# Editing an antibody Fv against a bacterial NIPSNAP domain-containing protein

The target was a bacterial NIPSNAP domain-containing protein.

Target sequence: MFYFVSFNPRERAKRDQIVEAYRRYARHFEKKIPQFKLVGFYSRSVLLGSRPHYLAIWEFSDYSNLDEWNKVFAKDKEGQKLAKALGDLATDWEAKVMSNLI

Starting Fv, numbered sequentially along each chain: VH: EVQLVESGGGLIQPGGSLRLSCAASGLTLGNFGMSWVRQAPGKGLEWVSVLWLTGTTEYAGSVKGRFTISRDNSKNTLYLQMNSLRAEDTAVYYCARDNMGFRMDVWGQGTTVTVSS VL: DIQMTQSPSSLSASVGDRVTITCRASQSDDNLVNWYQQKPGKAPKLLIYADELLESGVPSRFSGSGSGTDFTLTISSLQPEDFATYYCQQFDDYSGWTFGPGTKVDIK

Nothing was measured at the bench; every structure and every effect on binding was a model's prediction.

## Heavy-chain N31->S/T56->V and light-chain L32->D/D51->G

When we introduced these edits, we saw far looser predicted binding, so the starting design stayed the current lead. Heavy-chain N31 had hydrogen-bonded to the target's A95 backbone, and heavy-chain T56 to its D67. Light-chain L32 had rested against target K75 and K77, while D51 formed a salt bridge with K77. The variant could not be placed reliably, leaving its contacts and the culprit unknown.

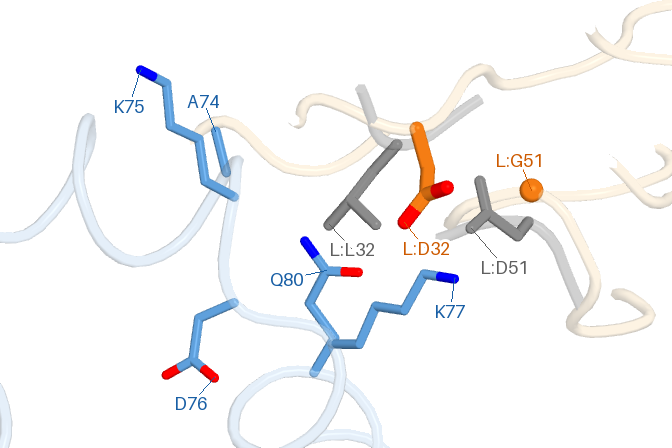
Light-chain L32->D/D51->G near target K75 and K77, with old side chains gray, new ones orange and target residues blue. Dashes in these pictures mark polar contacts in a single prediction; the text counts only contacts that most of the models share.

## Heavy-chain M100->I and light-chain L54->V

This pair came out probably indistinguishable from the current lead in predicted binding, and we left it behind. In CDR-H3, isoleucine leaned on target W69 as methionine had, one hydrophobic group replacing another. Light-chain V54 only grazed target K84, where leucine had made a backbone hydrogen bond.

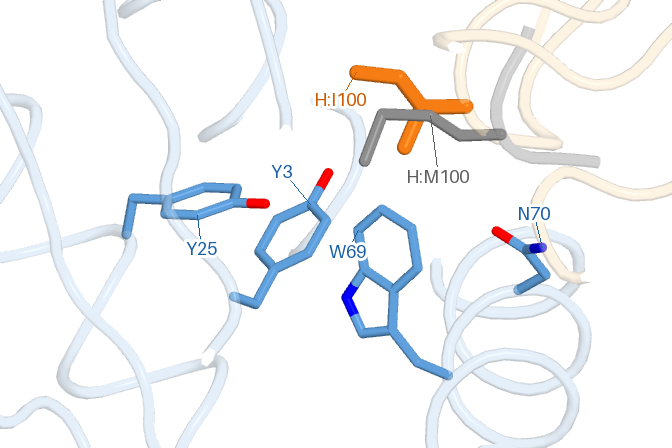
Heavy-chain M100->I with target W69 and N70.

## Heavy-chain T28->I/M100->H

With these edits, the modelled binder held the target about as firmly, and the current lead stood. Heavy-chain I28 brushed target E94, where threonine had no lasting contact. Heavy-chain H100 kept target W69 and added F73, but reaching another aromatic ring brought no clear net benefit.

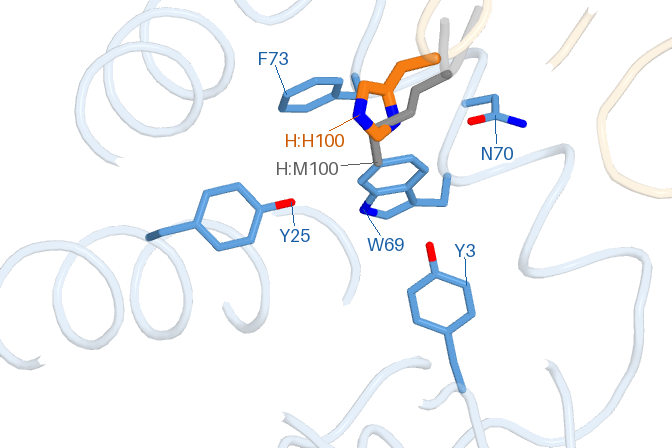
Heavy-chain M100->H with target W69 and F73.

## Heavy-chain M100->A/F102->L

Here predicted binding improved, and this design became the current lead. Both CDR-H3 side chains shrank. Position 100 moved from target W69 to F73, and position 102 from target F73 and A74 to N70, K71 and A74.

Elsewhere, the backbones of heavy-chain L53 and T54 gained hydrogen bonds to target D67, and light-chain F91 met target K71. Heavy-chain T54 lost target L66, and T56 its bond to D67. Less bulk may have let the Fv settle better against the helix, though neither edit could take sole credit.

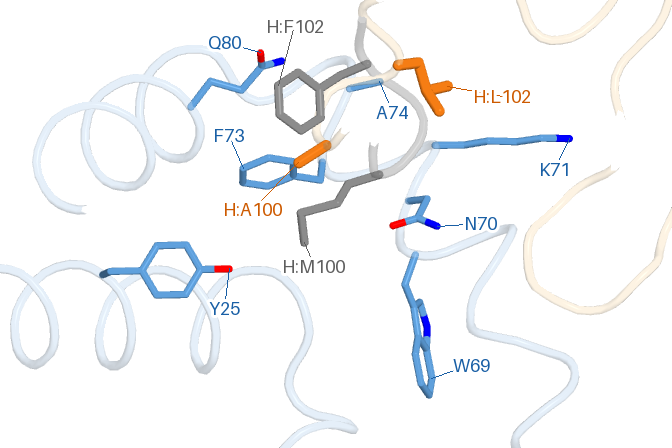
Heavy-chain M100->A/F102->L with target W69, N70, K71, F73 and A74.

## Heavy-chain G33->P/L53->I/T54->S and light-chain F91->Y

It seemed that this set left predicted affinity higher, so we carried it forward as the current lead. Heavy-chain P33 lay against target N70, where glycine had no stable contact. In CDR-H2, I53 added target Y63 to L66, and S54 kept threonine's hydrogen bonds to target D67 while packing less against it. Light-chain Y91 stayed on target K71.

Heavy-chain A100 also reached target W69, while L102 left K71. Proline may have stiffened CDR-H1 as well as adding surface, but the contributions could not be separated.

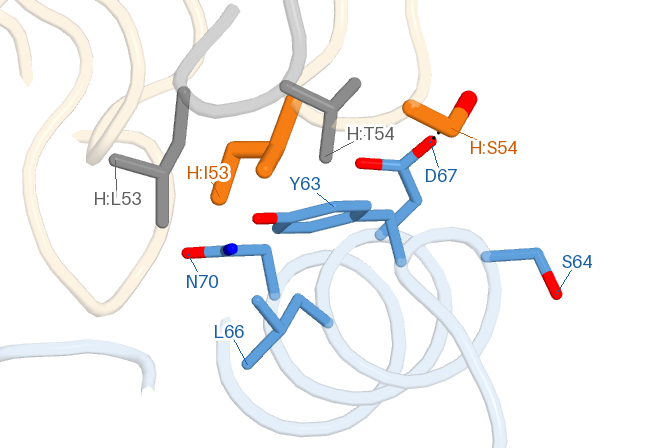
Heavy-chain L53->I/T54->S with target Y63, L66 and D67.

## Heavy-chain S54->I

When we made this single edit, predicted binding loosened, and we kept serine. Isoleucine retained the backbone bond to target D67 but lost the side-chain one, and shifted from target Y63 to S64. Heavy-chain P33 and light-chain Y91 also lost their contacts, though others formed. A hydroxyl suits a carboxylate, and hydrocarbon was probably a poor substitute.

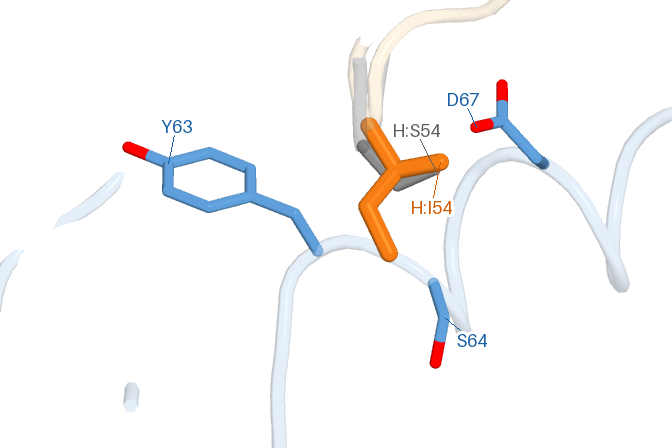
Heavy-chain S54->I with target Y63, S64 and D67.

## Heavy-chain A100->L and light-chain L32->P

These edits were probably neutral for predicted binding, and the current lead stayed. Heavy-chain L100 touched target W69 and F73, just as alanine had, so extra bulk found no new partner. Light-chain P32 kept target K75 and traded K77 for A74. Light-chain N31 and E52 gained packing against the target's lysines, while heavy-chain I53 lost target Y63.

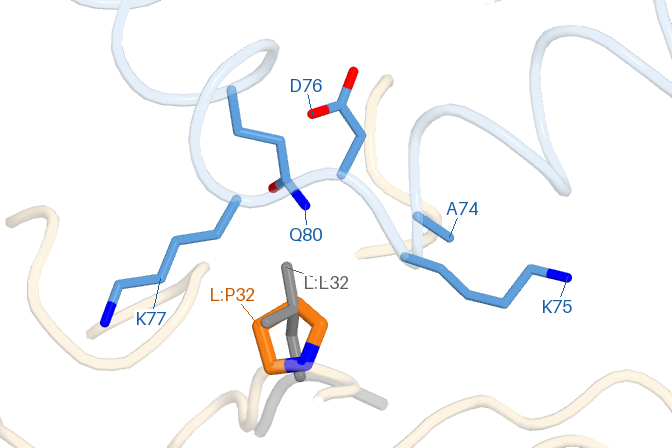
Light-chain L32->P with target A74, K75 and K77.

## Heavy-chain P33->Y

With tyrosine here, the binder was predicted to hold the target less firmly, so proline remained. Yet tyrosine kept target N70, reached D67 and hydrogen-bonded to the L66 backbone. The contacts did not explain the decline; crowding or a changed loop shape was one possibility.

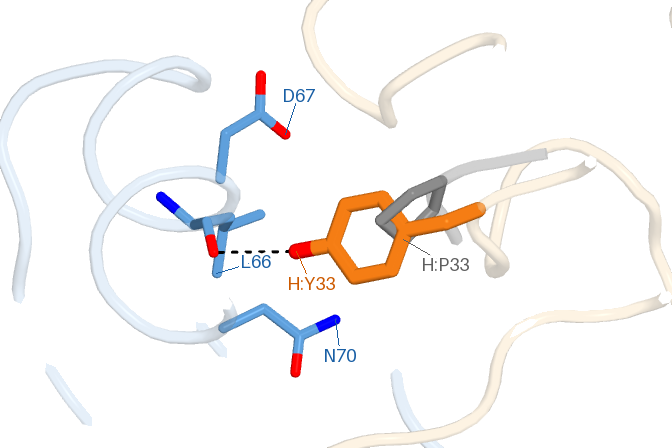
Heavy-chain P33->Y with target L66, D67 and N70.

## Heavy-chain S54->T/A100->M/L102->Q and light-chain Y91->F

Predicted binding deteriorated sharply, and we discarded the set. Heavy-chain T54 kept its bonds to target D67, and M100 stayed on target W69 and F73. Heavy-chain Q102, however, left target N70 and A74 for F73 and Q80. Light-chain F91 only skimmed target K71, and heavy-chain I53 lost target Y63 and L66.

New hydrogen bonds from heavy-chain T56 and G101 did not compensate. The other edits restored residues already tolerated, making the polar glutamine a suspect, though an unproven one.

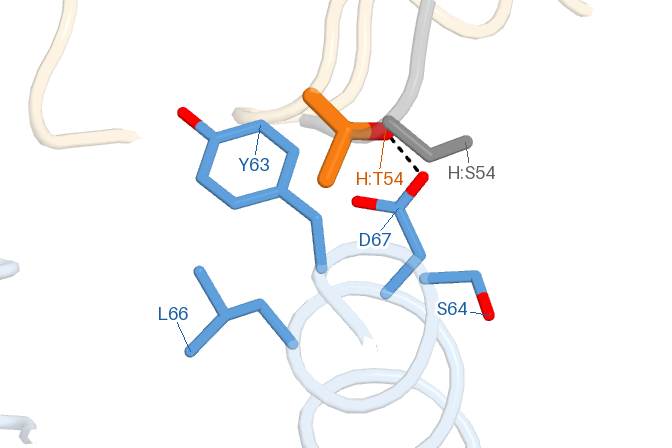
Heavy-chain S54->T with target Y63 and D67.

## Heavy-chain N31->V/W52->K/N99->H/G101->H

This combination appeared to leave predicted affinity much lower, and the current lead stood. On the heavy chain, V31 only brushed the target's A95–V97 strand, and K52 kept target D67 but lost tryptophan's contact with K71. H99 lost a faint contact with target N70, while H101 pressed against that residue, where glycine had skimmed target F73, A74 and Q80.

Heavy-chain P33 lost target N70, A100 lost F73, and light-chain Y91 lost K71. Bulk in place of glycine, or lysine beside a target lysine, may have unsettled the interface.

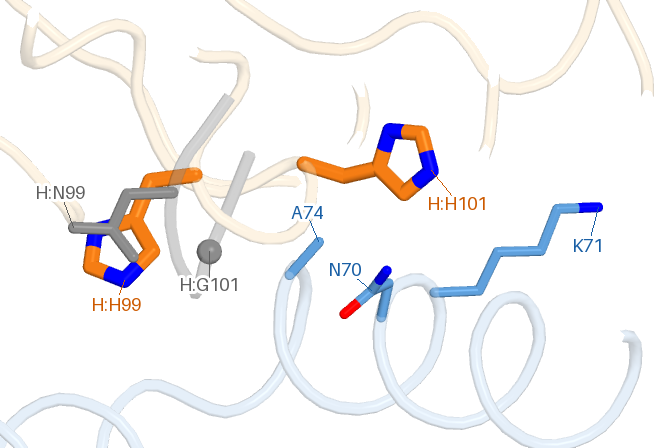
Heavy-chain N99->H/G101->H with target N70, K71 and A74, the old binder laid onto the new pose.

## Light-chain A50->Q/L53->Q

When we put these glutamines into CDR-L2, we saw looser predicted binding and dropped them. Light-chain Q50 kept target Q80 and added F73, including a hydrogen bond to its backbone. Light-chain Q53 kept target Q80 and K84 but lost K81.

Despite heavy-chain gains elsewhere, light-chain L32 and D51 lost packing against target K75 and K77, and heavy-chain P33 left target N70. Lysines have long hydrocarbon stems, which leucine may have covered better.

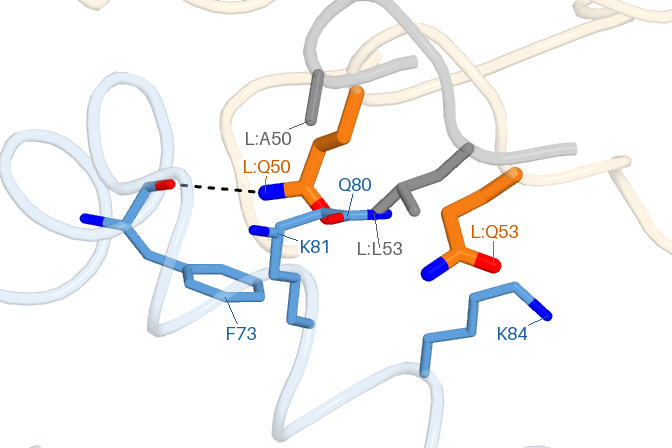
Light-chain A50->Q/L53->Q with target F73, Q80, K81 and K84.

## Heavy-chain I53->V and light-chain L32->F/Y49->I/D51->V

This set was predicted to bind far more loosely than the current lead and went no further. Heavy-chain V53 lost target L66, and heavy-chain P33 left target N70. On the light chain, F32 traded target K77 for A74, framework I49 lost a faint contact with target K84, and V51 gave up the salt bridge to target K77. Losing that charge pair was a plausible cause, but it was not isolated.

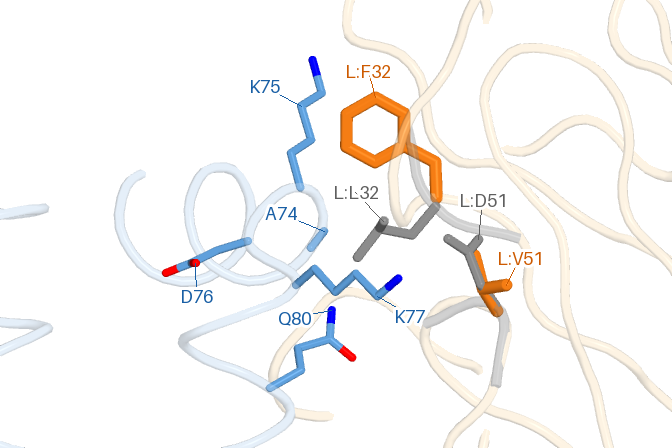
Light-chain L32->F/D51->V with target A74, K75 and K77.

## Heavy-chain N31->L

With leucine in this CDR-H1 position, the modelled binder held the target more firmly, giving us a new current lead. Asparagine had by now been only grazing target A95, whereas leucine sat against both A95 and K96. Its nonpolar surface probably suited the alanine methyl and the lysine stem. The shorter valine had merely brushed this strand, albeit alongside other edits.

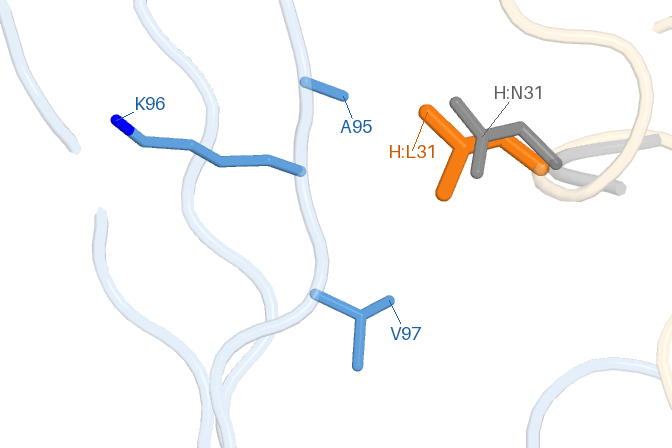
Heavy-chain N31->L with target A95, K96 and V97.

## Light-chain S56->I

Predicted binding held about steady, and we kept serine. It had no persistent contact, and isoleucine only skimmed target R10 and D88. A hydrophobic group at this charged fringe apparently had little to gain.

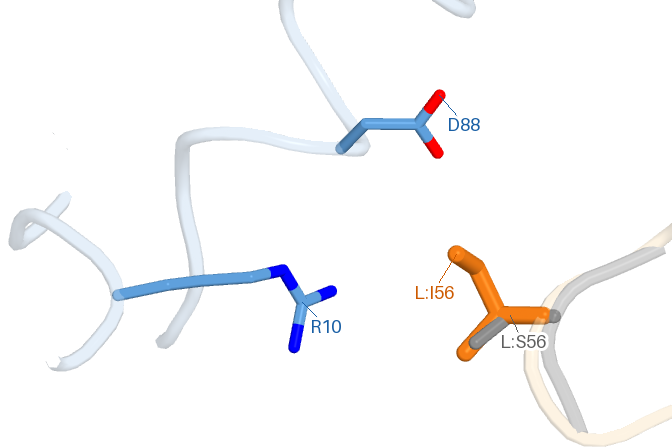
Light-chain S56->I with target R10 and D88.

## Heavy-chain S54->W/N99->S

These edits seemed to leave predicted affinity far lower, and neither was kept. Heavy-chain W54 left target Y63 and S64 for L66, D67 and V97, retaining the backbone bond to D67 but losing the side-chain bond. Heavy-chain S99 lost a light touch on target N70. The missing hydroxyl echoed the isoleucine trial, though the second edit could have contributed.

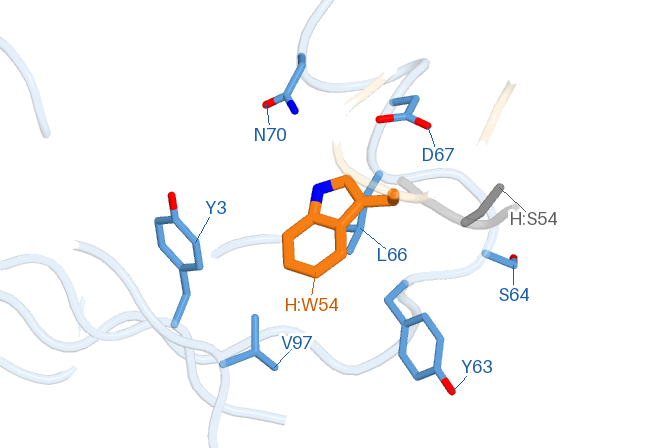
Heavy-chain S54->W with target Y63, L66, D67 and V97.

## Heavy-chain S54->F

When we introduced phenylalanine alone, predicted binding became far looser, so serine stayed. The ring kept target Y63 and S64, and the backbone still bonded to target D67. What disappeared was the side-chain hydrogen bond. That loss, perhaps worsened by bulk, was the likeliest explanation.

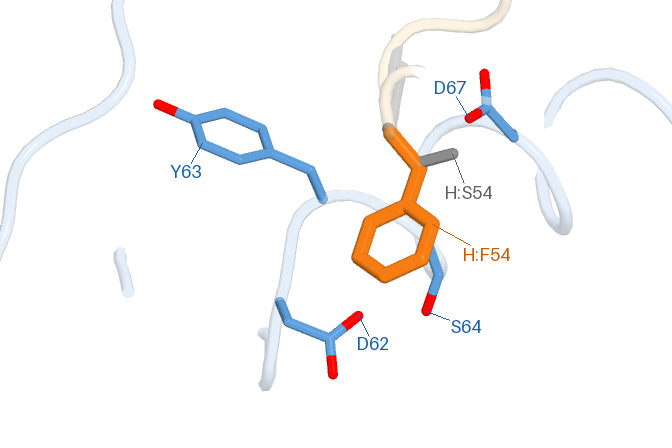
Heavy-chain S54->F with target Y63, S64 and D67.

## Heavy-chain E58->S/L102->R and light-chain L53->W/L54->K

This combination came out looser in predicted binding, leaving the current lead in place. Heavy-chain S58 lost a faint contact with target K71, while R102 kept leucine's partners, target N70 and A74. Light-chain W53 lost target Q80, and K54 lost the backbone bond to target K84.

Light-chain E52's salt bridge to target K81 also vanished, as did packing by light-chain L32 and D51. Making the binder more positive against this lysine-rich face may have hurt.

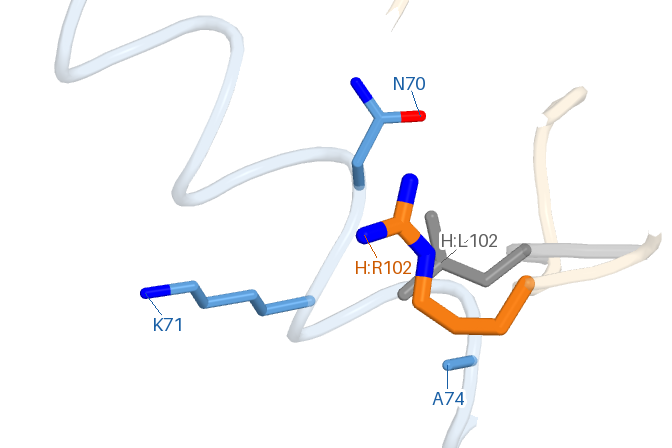
Heavy-chain L102->R with target N70, K71 and A74.

## What the predictions favored

The best design carried heavy-chain N31->L/G33->P/L53->I/T54->S/M100->A/F102->L and light-chain F91->Y. It was predicted to bind far better than the start, with a confidently modelled interface.

Final sequence: VH: EVQLVESGGGLIQPGGSLRLSCAASGLTLGLFPMSWVRQAPGKGLEWVSVLWISGTTEYAGSVKGRFTISRDNSKNTLYLQMNSLRAEDTAVYYCARDNAGLRMDVWGQGTTVTVSS VL: DIQMTQSPSSLSASVGDRVTITCRASQSDDNLVNWYQQKPGKAPKLLIYADELLESGVPSRFSGSGSGTDFTLTISSLQPEDFATYYCQQYDDYSGWTFGPGTKVDIK

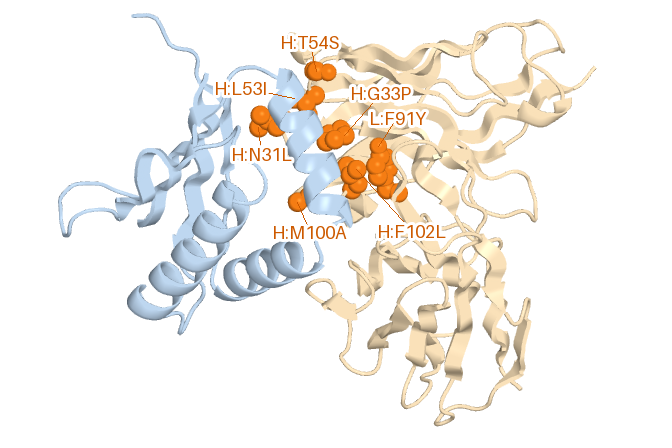
The final complex, with the target pale blue, the binder pale orange and side chains that differ from the start as orange spheres.

So what did this target want? On the heavy chain, the predictions favored a small hydroxyl side chain at 54, bonded to target D67, and leucine at 31 against the target's A95 and K96. Proline at 33 beat tyrosine against target N70. Heavy-chain W52, I53 and L102 supplied nonpolar surface along the helix from target L66 to A74, though none was tested alone. Position 100, facing target W69 and F73, tolerated several side chains, and alanine sufficed.

On the light chain, the favored design met the target's lysines with both charge and packing. Acidic D93, D51 and E52 paired with target K75, K77 and K81, while L32 and L53 covered lysine side chains and the L54 backbone bonded to target K84.

The predictions argued most clearly against large hydrophobic residues at heavy-chain 54. More tentatively, since the edits came in groups, they disfavored removing light-chain D51, adding positive charge, or putting polar residues at heavy-chain 102. Extra contacts alone did not guarantee better predicted binding.